The starting design is a nanobody (VHH) of 117 residues, set against a carboxypeptidase-like regulatory domain-containing protein from Flavobacteriaceae. Every structure and every verdict on binding here comes from computation, and none from experiment.

The target sequence, possibly one domain of the protein: MRLIQISLCCFFLFLASCQDTNLVSGKIYDNQNQPLDSVKVLVNGTDIYTYSDEKGDFKINTNGLGDELLFDKSGYELKFEELNDNLSDLKILLKQKQ

The starting nanobody: QVQLQESGGGLVQPGGSLRLSCAASGSDINIEFAGWYRQAPGKQREPVAISNSDGNTYYAEPVKGRFTISRDNAQNKVYLQMNSLKPEDTAVYYCWLLLKNTGKSSWGQGTQVTVSS

Predicted structure:
């Protein structure tokens, strides 16, 4: 069972995987390597979004609807990140606007 | 409910220019993000240009320096100025908006741009 991150098994259907393959997580930093909170994280071209927390952490389920994330915070440059095979522990650097 | 109407597409020769327009109509329009996307035959839809409410922009590499996104928030319109057009720019272009007050997004129906001699 995915619930769990633990198993379940026995399954069967297909529980070999407890991970949601649409779940993306990571941490966002400014150009001084400090965690950056309140960054809007949007699945590109959709209205699926969340915000980074006080530790700069984010977690978002793309629901299979996109392969790019948009990162936006006032005072910072707009950033796109293509999603690939690595969907967890992403490290995102946002640059302040000049 | 917000409806988007694109216009300005058509046939143009290589090196030419077109200006796409997207008119948003409905109630409570407060645009947070506005974007133009395109889809060529047999390819996936891809972002072309996106603008946020602070005026920050993103441009896909193939269009940087040639395309410019702009907004008229008083008229709820979004534009894409396309200069120095190439055959590779041939696609259906779609307008996309995310509204700040509702958190909801909308897509237009698309307008065809064809660059050919």

Residues are numbered sequentially along each chain, without an antibody numbering scheme. The nanobody uses all three CDRs and part of its framework to cover several target strands and their neighboring loops. In CDR1, E32 forms a salt bridge with target K40, and F33 lies across target L42, L70 and D72. In CDR2, N52, D54 and N56 hydrogen-bond to target D72, S74, K97 and the backbone of Y76, while I50 and Y58 rest on target F80.

On the other side, W96, L98 and S105 of CDR3 meet target L42, G45 and D47. Framework residues Y37 and W107 hydrogen-bond to the target loop at N44 and G45, and the binder's P47 touches target E68. Each candidate is made from the best design so far and compared with it, and its swaps are always in the binder.

The modeled complex suggests that F33I+S105R loosens binding relative to the starting design. The F33 ring spans target L42, L70 and D72, whereas the smaller isoleucine reaches only L70. R105 keeps the backbone hydrogen bond to target D47 and adds contact with T46. Elsewhere, binder N52 and N56 gain contact with target L78, and E32 no longer packs against target K40. Reduced coverage at position 33 is a plausible cause, but the two swaps cannot be judged separately.

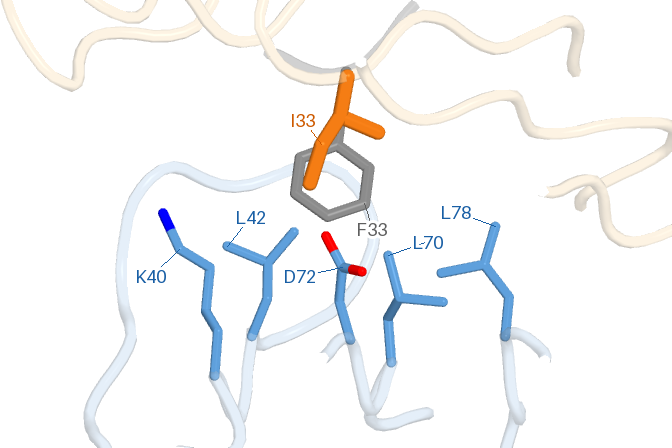
F33I is shown with the old side chain in gray, the new one in orange, and target K40, L42, L70, D72 and L78 in blue. Each close-up shows one of several predicted models, with close polar atoms joined by dashes; the text counts only contacts that most of the models share.

With N52F, predicted binding suffers badly. The small amide of N52 sits against target D72 and hydrogen-bonds to it. Phenylalanine cannot make that bond and may be too bulky for the space. This candidate yields no reliable binding geometry, so its contacts cannot be read.

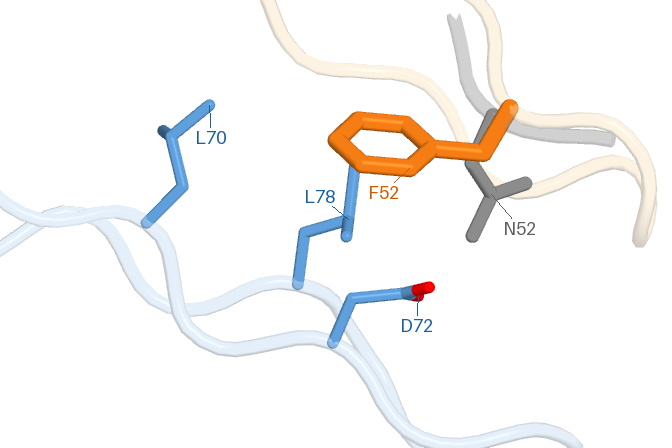
N52F is shown near target L70, D72 and L78.

Following K100R, the complex shows essentially unchanged binding in the model. Neither lysine nor arginine at this CDR3 position keeps a steady contact with the target. Binder E32 loses its packing against target K40, apparently at little cost.

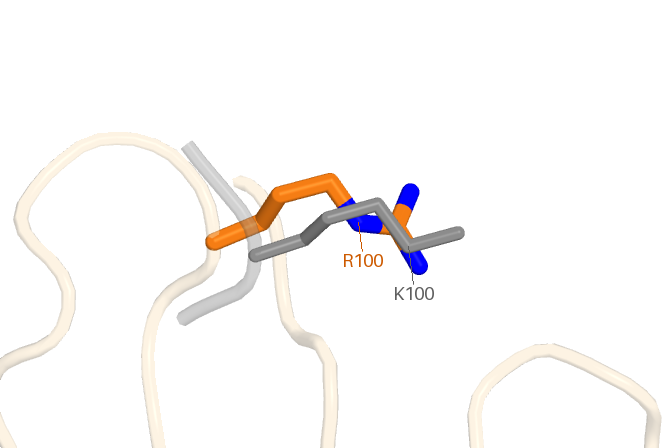
K100R is shown with no target residue close enough to draw.

The E32W candidate looks like a step backward in predicted binding. Tryptophan lies against target K40 and Y49, and neighboring F33 also reaches K40, but the salt bridge is gone. In CDR2, N52 stops packing on target D72, and D54 loses its hydrogen bond to target S74. The added aromatic contact does not seem to repay these losses.

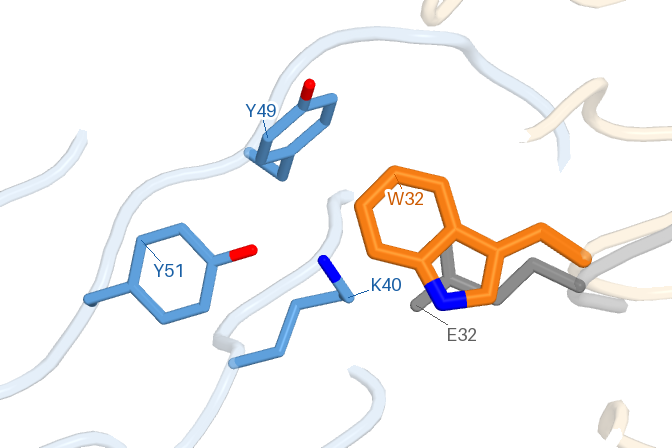
E32W is shown with target K40, Y49 and Y51.

Per the model, Y58V probably enhances recognition of the target. The tyrosine in CDR2 contacts only target F80, while valine touches both L78 and F80. A short, branched hydrocarbon may nest against these two nonpolar side chains better than a long ring does, so a smaller residue can reach more partners. Y58V is carried forward as the best design so far.

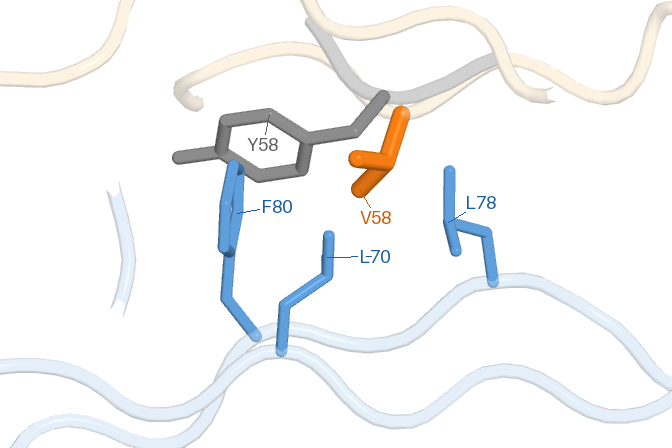
Y58V is shown against target L70, L78 and F80.

The modeled complex suggests that T57K, added to the Y58V design, makes no real difference to binding. Threonine only grazes target L78, and so does lysine. Although position 57 is next to valine 58, its new positive charge finds no partner on the target.

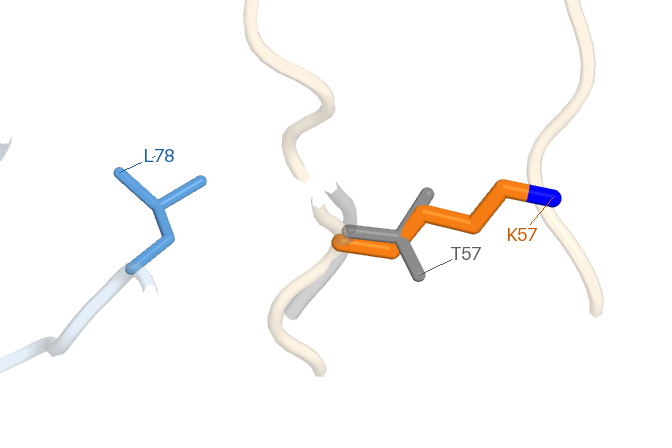
T57K is shown beside target L78.

As for N52D, predicted binding suffers. Aspartate is nearly the same size as asparagine, but it replaces a hydrogen-bond donor with a negative charge beside target D72. The bond to D72 disappears, as does the one from binder N56 to the backbone of target Y76. Charge repulsion probably contributes, and the feature shared with N52F is the loss of a donor for the target's carboxylate.

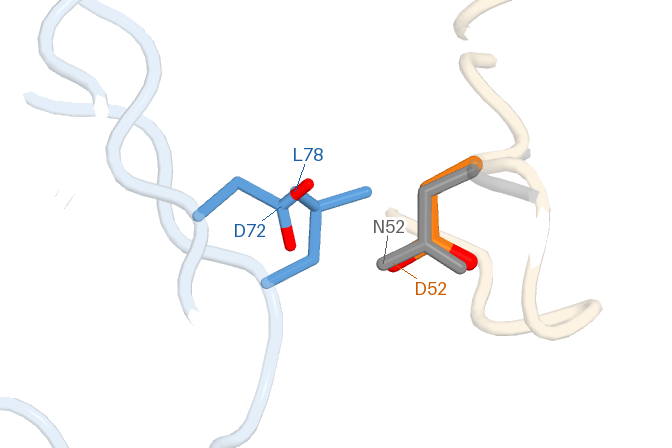
N52D is shown with target D72 and L78.

After T57I+G103A, computed binding stays about the same. Isoleucine 57 brushes target L78 as threonine does. In CDR3, alanine 103 remains at the fringe of target D47 and Y49, much like glycine. Both swaps add nonpolar surface, but neither brings it into firm contact.

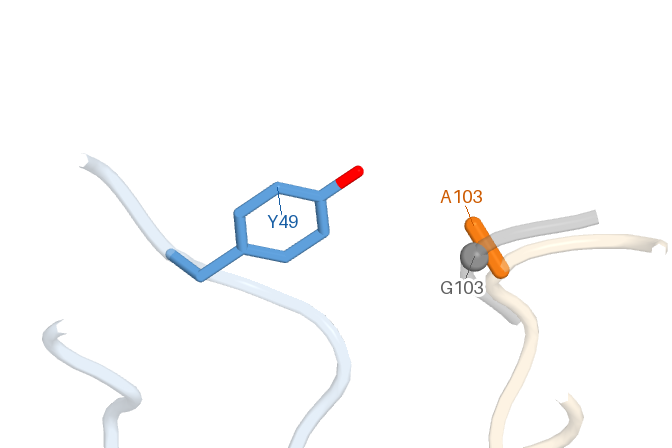
G103A is shown near target Y49.

In the prediction, the I50R candidate is a setback for binding. In the best design so far, I50 rests on target L70 and F80. Arginine gives up both contacts and forms a salt bridge with target E68. Binder P47 also loses contact with E68, while F33 gains one with target L78. The new ion pair appears to be a poor trade for hydrophobic packing, perhaps because charged groups are costly to strip of water.

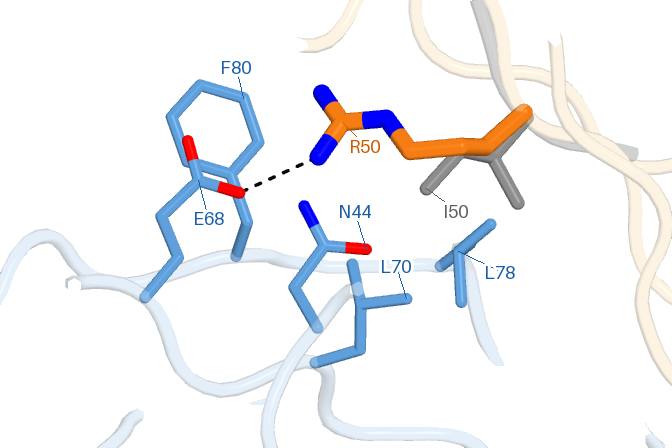
I50R is shown among target N44, E68, L70, L78 and F80.

According to the model, F33L+N52F probably impairs recognition severely. The swaps remove the ring that covers target L42, L70 and D72 and the amide that bonds to D72, and no dependable pose emerges. N52F alone has a similarly large effect on the starting design, so this result says little about leucine at position 33.

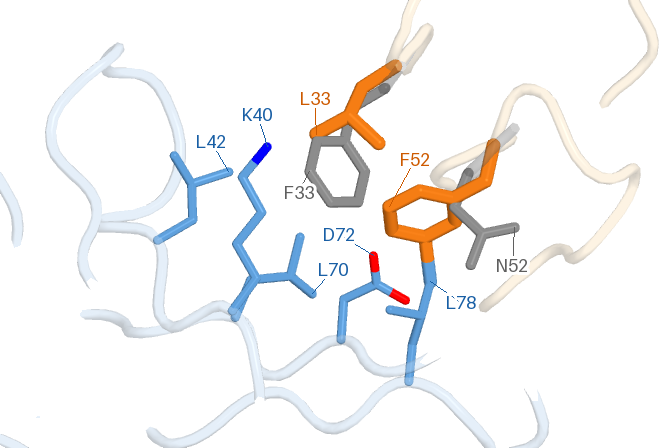
F33L+N52F is shown with target K40, L42, L70, D72 and L78.

The modeled complex indicates that K104H leaves binding much as it is. This CDR3 lysine only skims target D47, and histidine does the same. Opposite charges can lie near each other without forming a salt bridge, which may be why this lysine is dispensable.

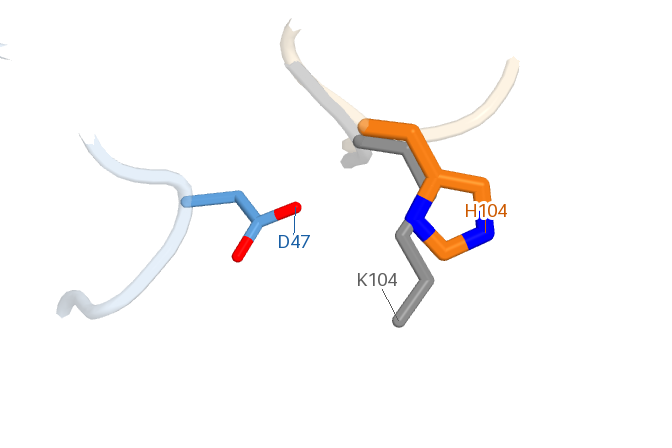
K104H is shown near target D47.

In the case of L98F, predicted binding improves. In the best design so far, this CDR3 leucine packs only against target D47. Phenylalanine instead contacts target K40, L42 and Y49, and binder F33 gains contact with K40 too. A lysine's hydrocarbon stem, a leucine and a tyrosine make a suitable bed for an aromatic ring, which likely explains the gain. The best design so far now carries Y58V+L98F.

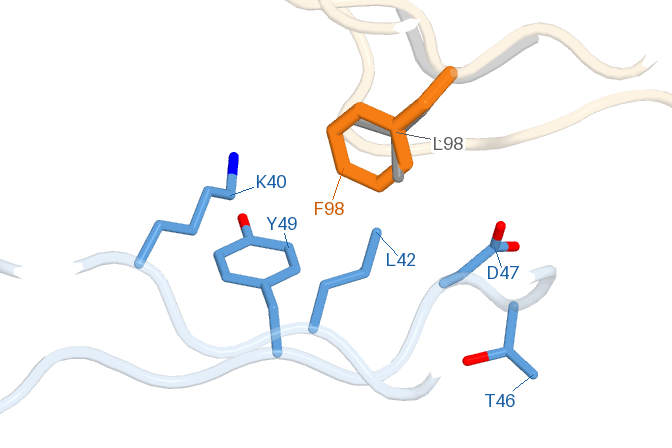
L98F is shown with target K40, L42, T46, D47 and Y49.

Following S51E, the complex shows no appreciable change in predicted binding. The CDR2 serine has only a glancing contact with target L78, and glutamate has no steady contact at all. Position 51 seems to contribute little directly, although both its neighbors engage the target.

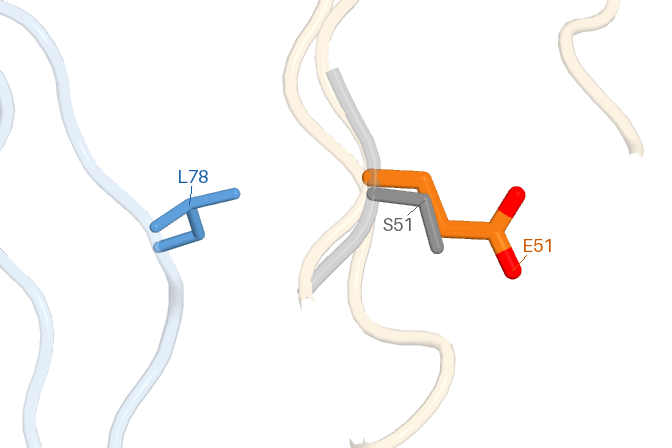
S51E is shown near target L78.

The T57D+G103L candidate looks like a wash in the model. Aspartate 57 loses the faint contact with target L78. Leucine 103 is long enough to pack against target Y49, while binder E32 stops packing against target K40. Reaching Y49 with a nonpolar group brings no net gain in this pairing.

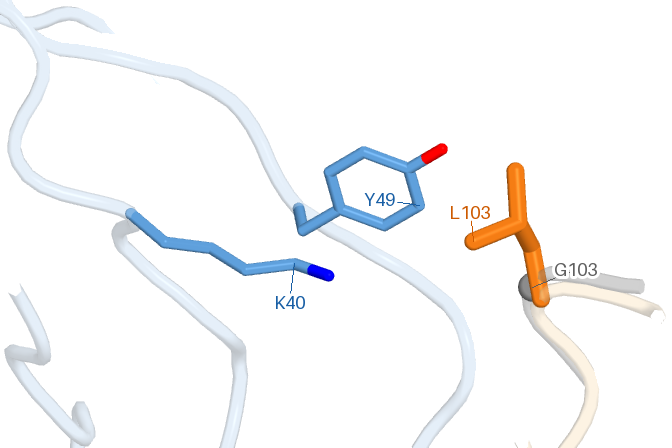
G103L is shown with target K40 and Y49.

Per the model, D54N probably leaves recognition intact. Aspartate hydrogen-bonds to target S74, whereas asparagine merely brushes it. The bond lies at a target loop and may be easily replaced by bonds to water. Evidently, hydrogen bonds do not all carry equal weight.

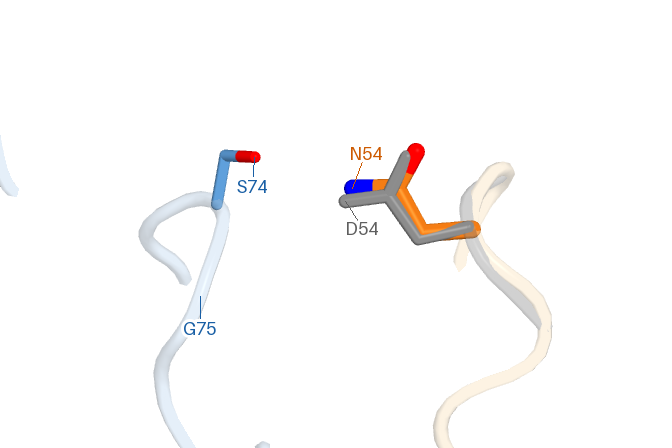
D54N is shown beside target S74 and G75.

The modeled complex suggests that E32L weakens binding. Leucine still lies against target K40 but cannot pair with its charge, and binder N52 again loses its packing on target D72. Both E32L and E32W remove a negative charge that sits close to D72, yet both fare worse. The inference is that the K40 salt bridge is worth more than that repulsion costs.

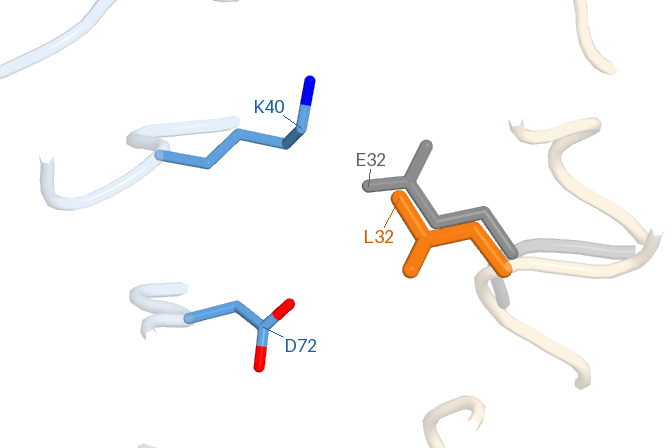
E32L is shown with target K40 and D72.

With D54E+G103D, predicted binding improves. The longer glutamate keeps the hydrogen bond to target S74 and also packs against it. Aspartate 103 both packs against target Y49 and hydrogen-bonds to it, a bond that neither alanine nor leucine provides. Binder E32 loses packing on target K40, and I50 loses it on target F80. The closer polar contacts may outweigh these losses, but neither swap is tested alone, so the credit belongs to the pair. Both are carried forward.

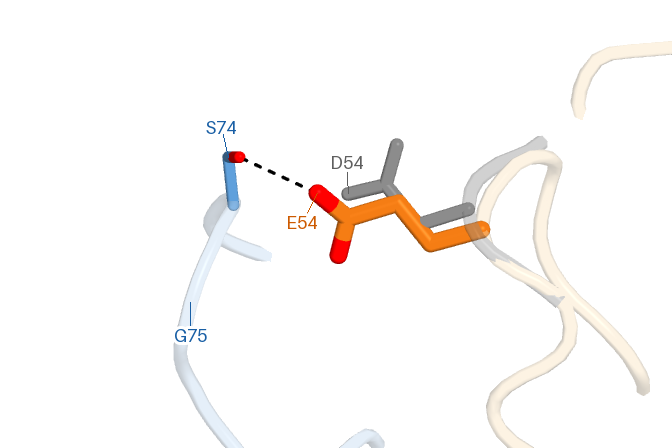
D54E is shown beside target S74 and G75.

The best design overall is therefore D54E+Y58V+L98F+G103D. Its modeled interface is a confident one, and it is predicted to bind far better than the starting design.

Its sequence: QVQLQESGGGLVQPGGSLRLSCAASGSDINIEFAGWYRQAPGKQREPVAISNSEGNTVYAEPVKGRFTISRDNAQNKVYLQMNSLKPEDTAVYYCWLFLKNTDKSSWGQGTQVTVSS

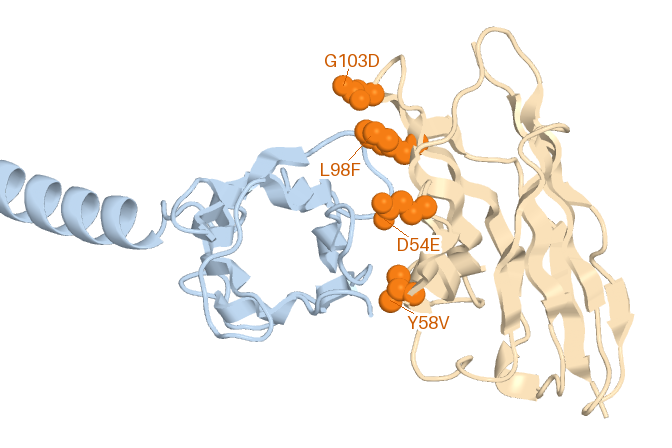
The whole final complex is shown with the target in pale blue, the binder in pale orange, and the side chains that differ from the start as orange spheres.

For this target, the predictions favor nonpolar side chains fitted to two patches. Target L70, L78 and F80 suit aliphatic residues, with isoleucine at binder position 50 and valine at 58. Target K40, L42 and Y49 suit an aromatic ring at 98. F33 spans the two patches and appears worth keeping, although it is never changed alone. Binder Y37, W96, S105 and W107 hold the target loop from G45 to D47, and N56 bonds to target K97 and the Y76 backbone, but their individual importance is untested.

Around this packing, the predictions favor an acid at 32 to pair with target K40 and a small neutral donor at 52 for target D72. Glutamate at 54 and aspartate at 103 are favored together, facing target S74 and Y49. Positions 51, 57, 100 and 104 tolerate the swaps tried but show no benefit from them. The changes to avoid are a ring or a negative charge at 52, a hydrophobic replacement for the acid at 32, and an arginine at 50 that gives up packing for a salt bridge.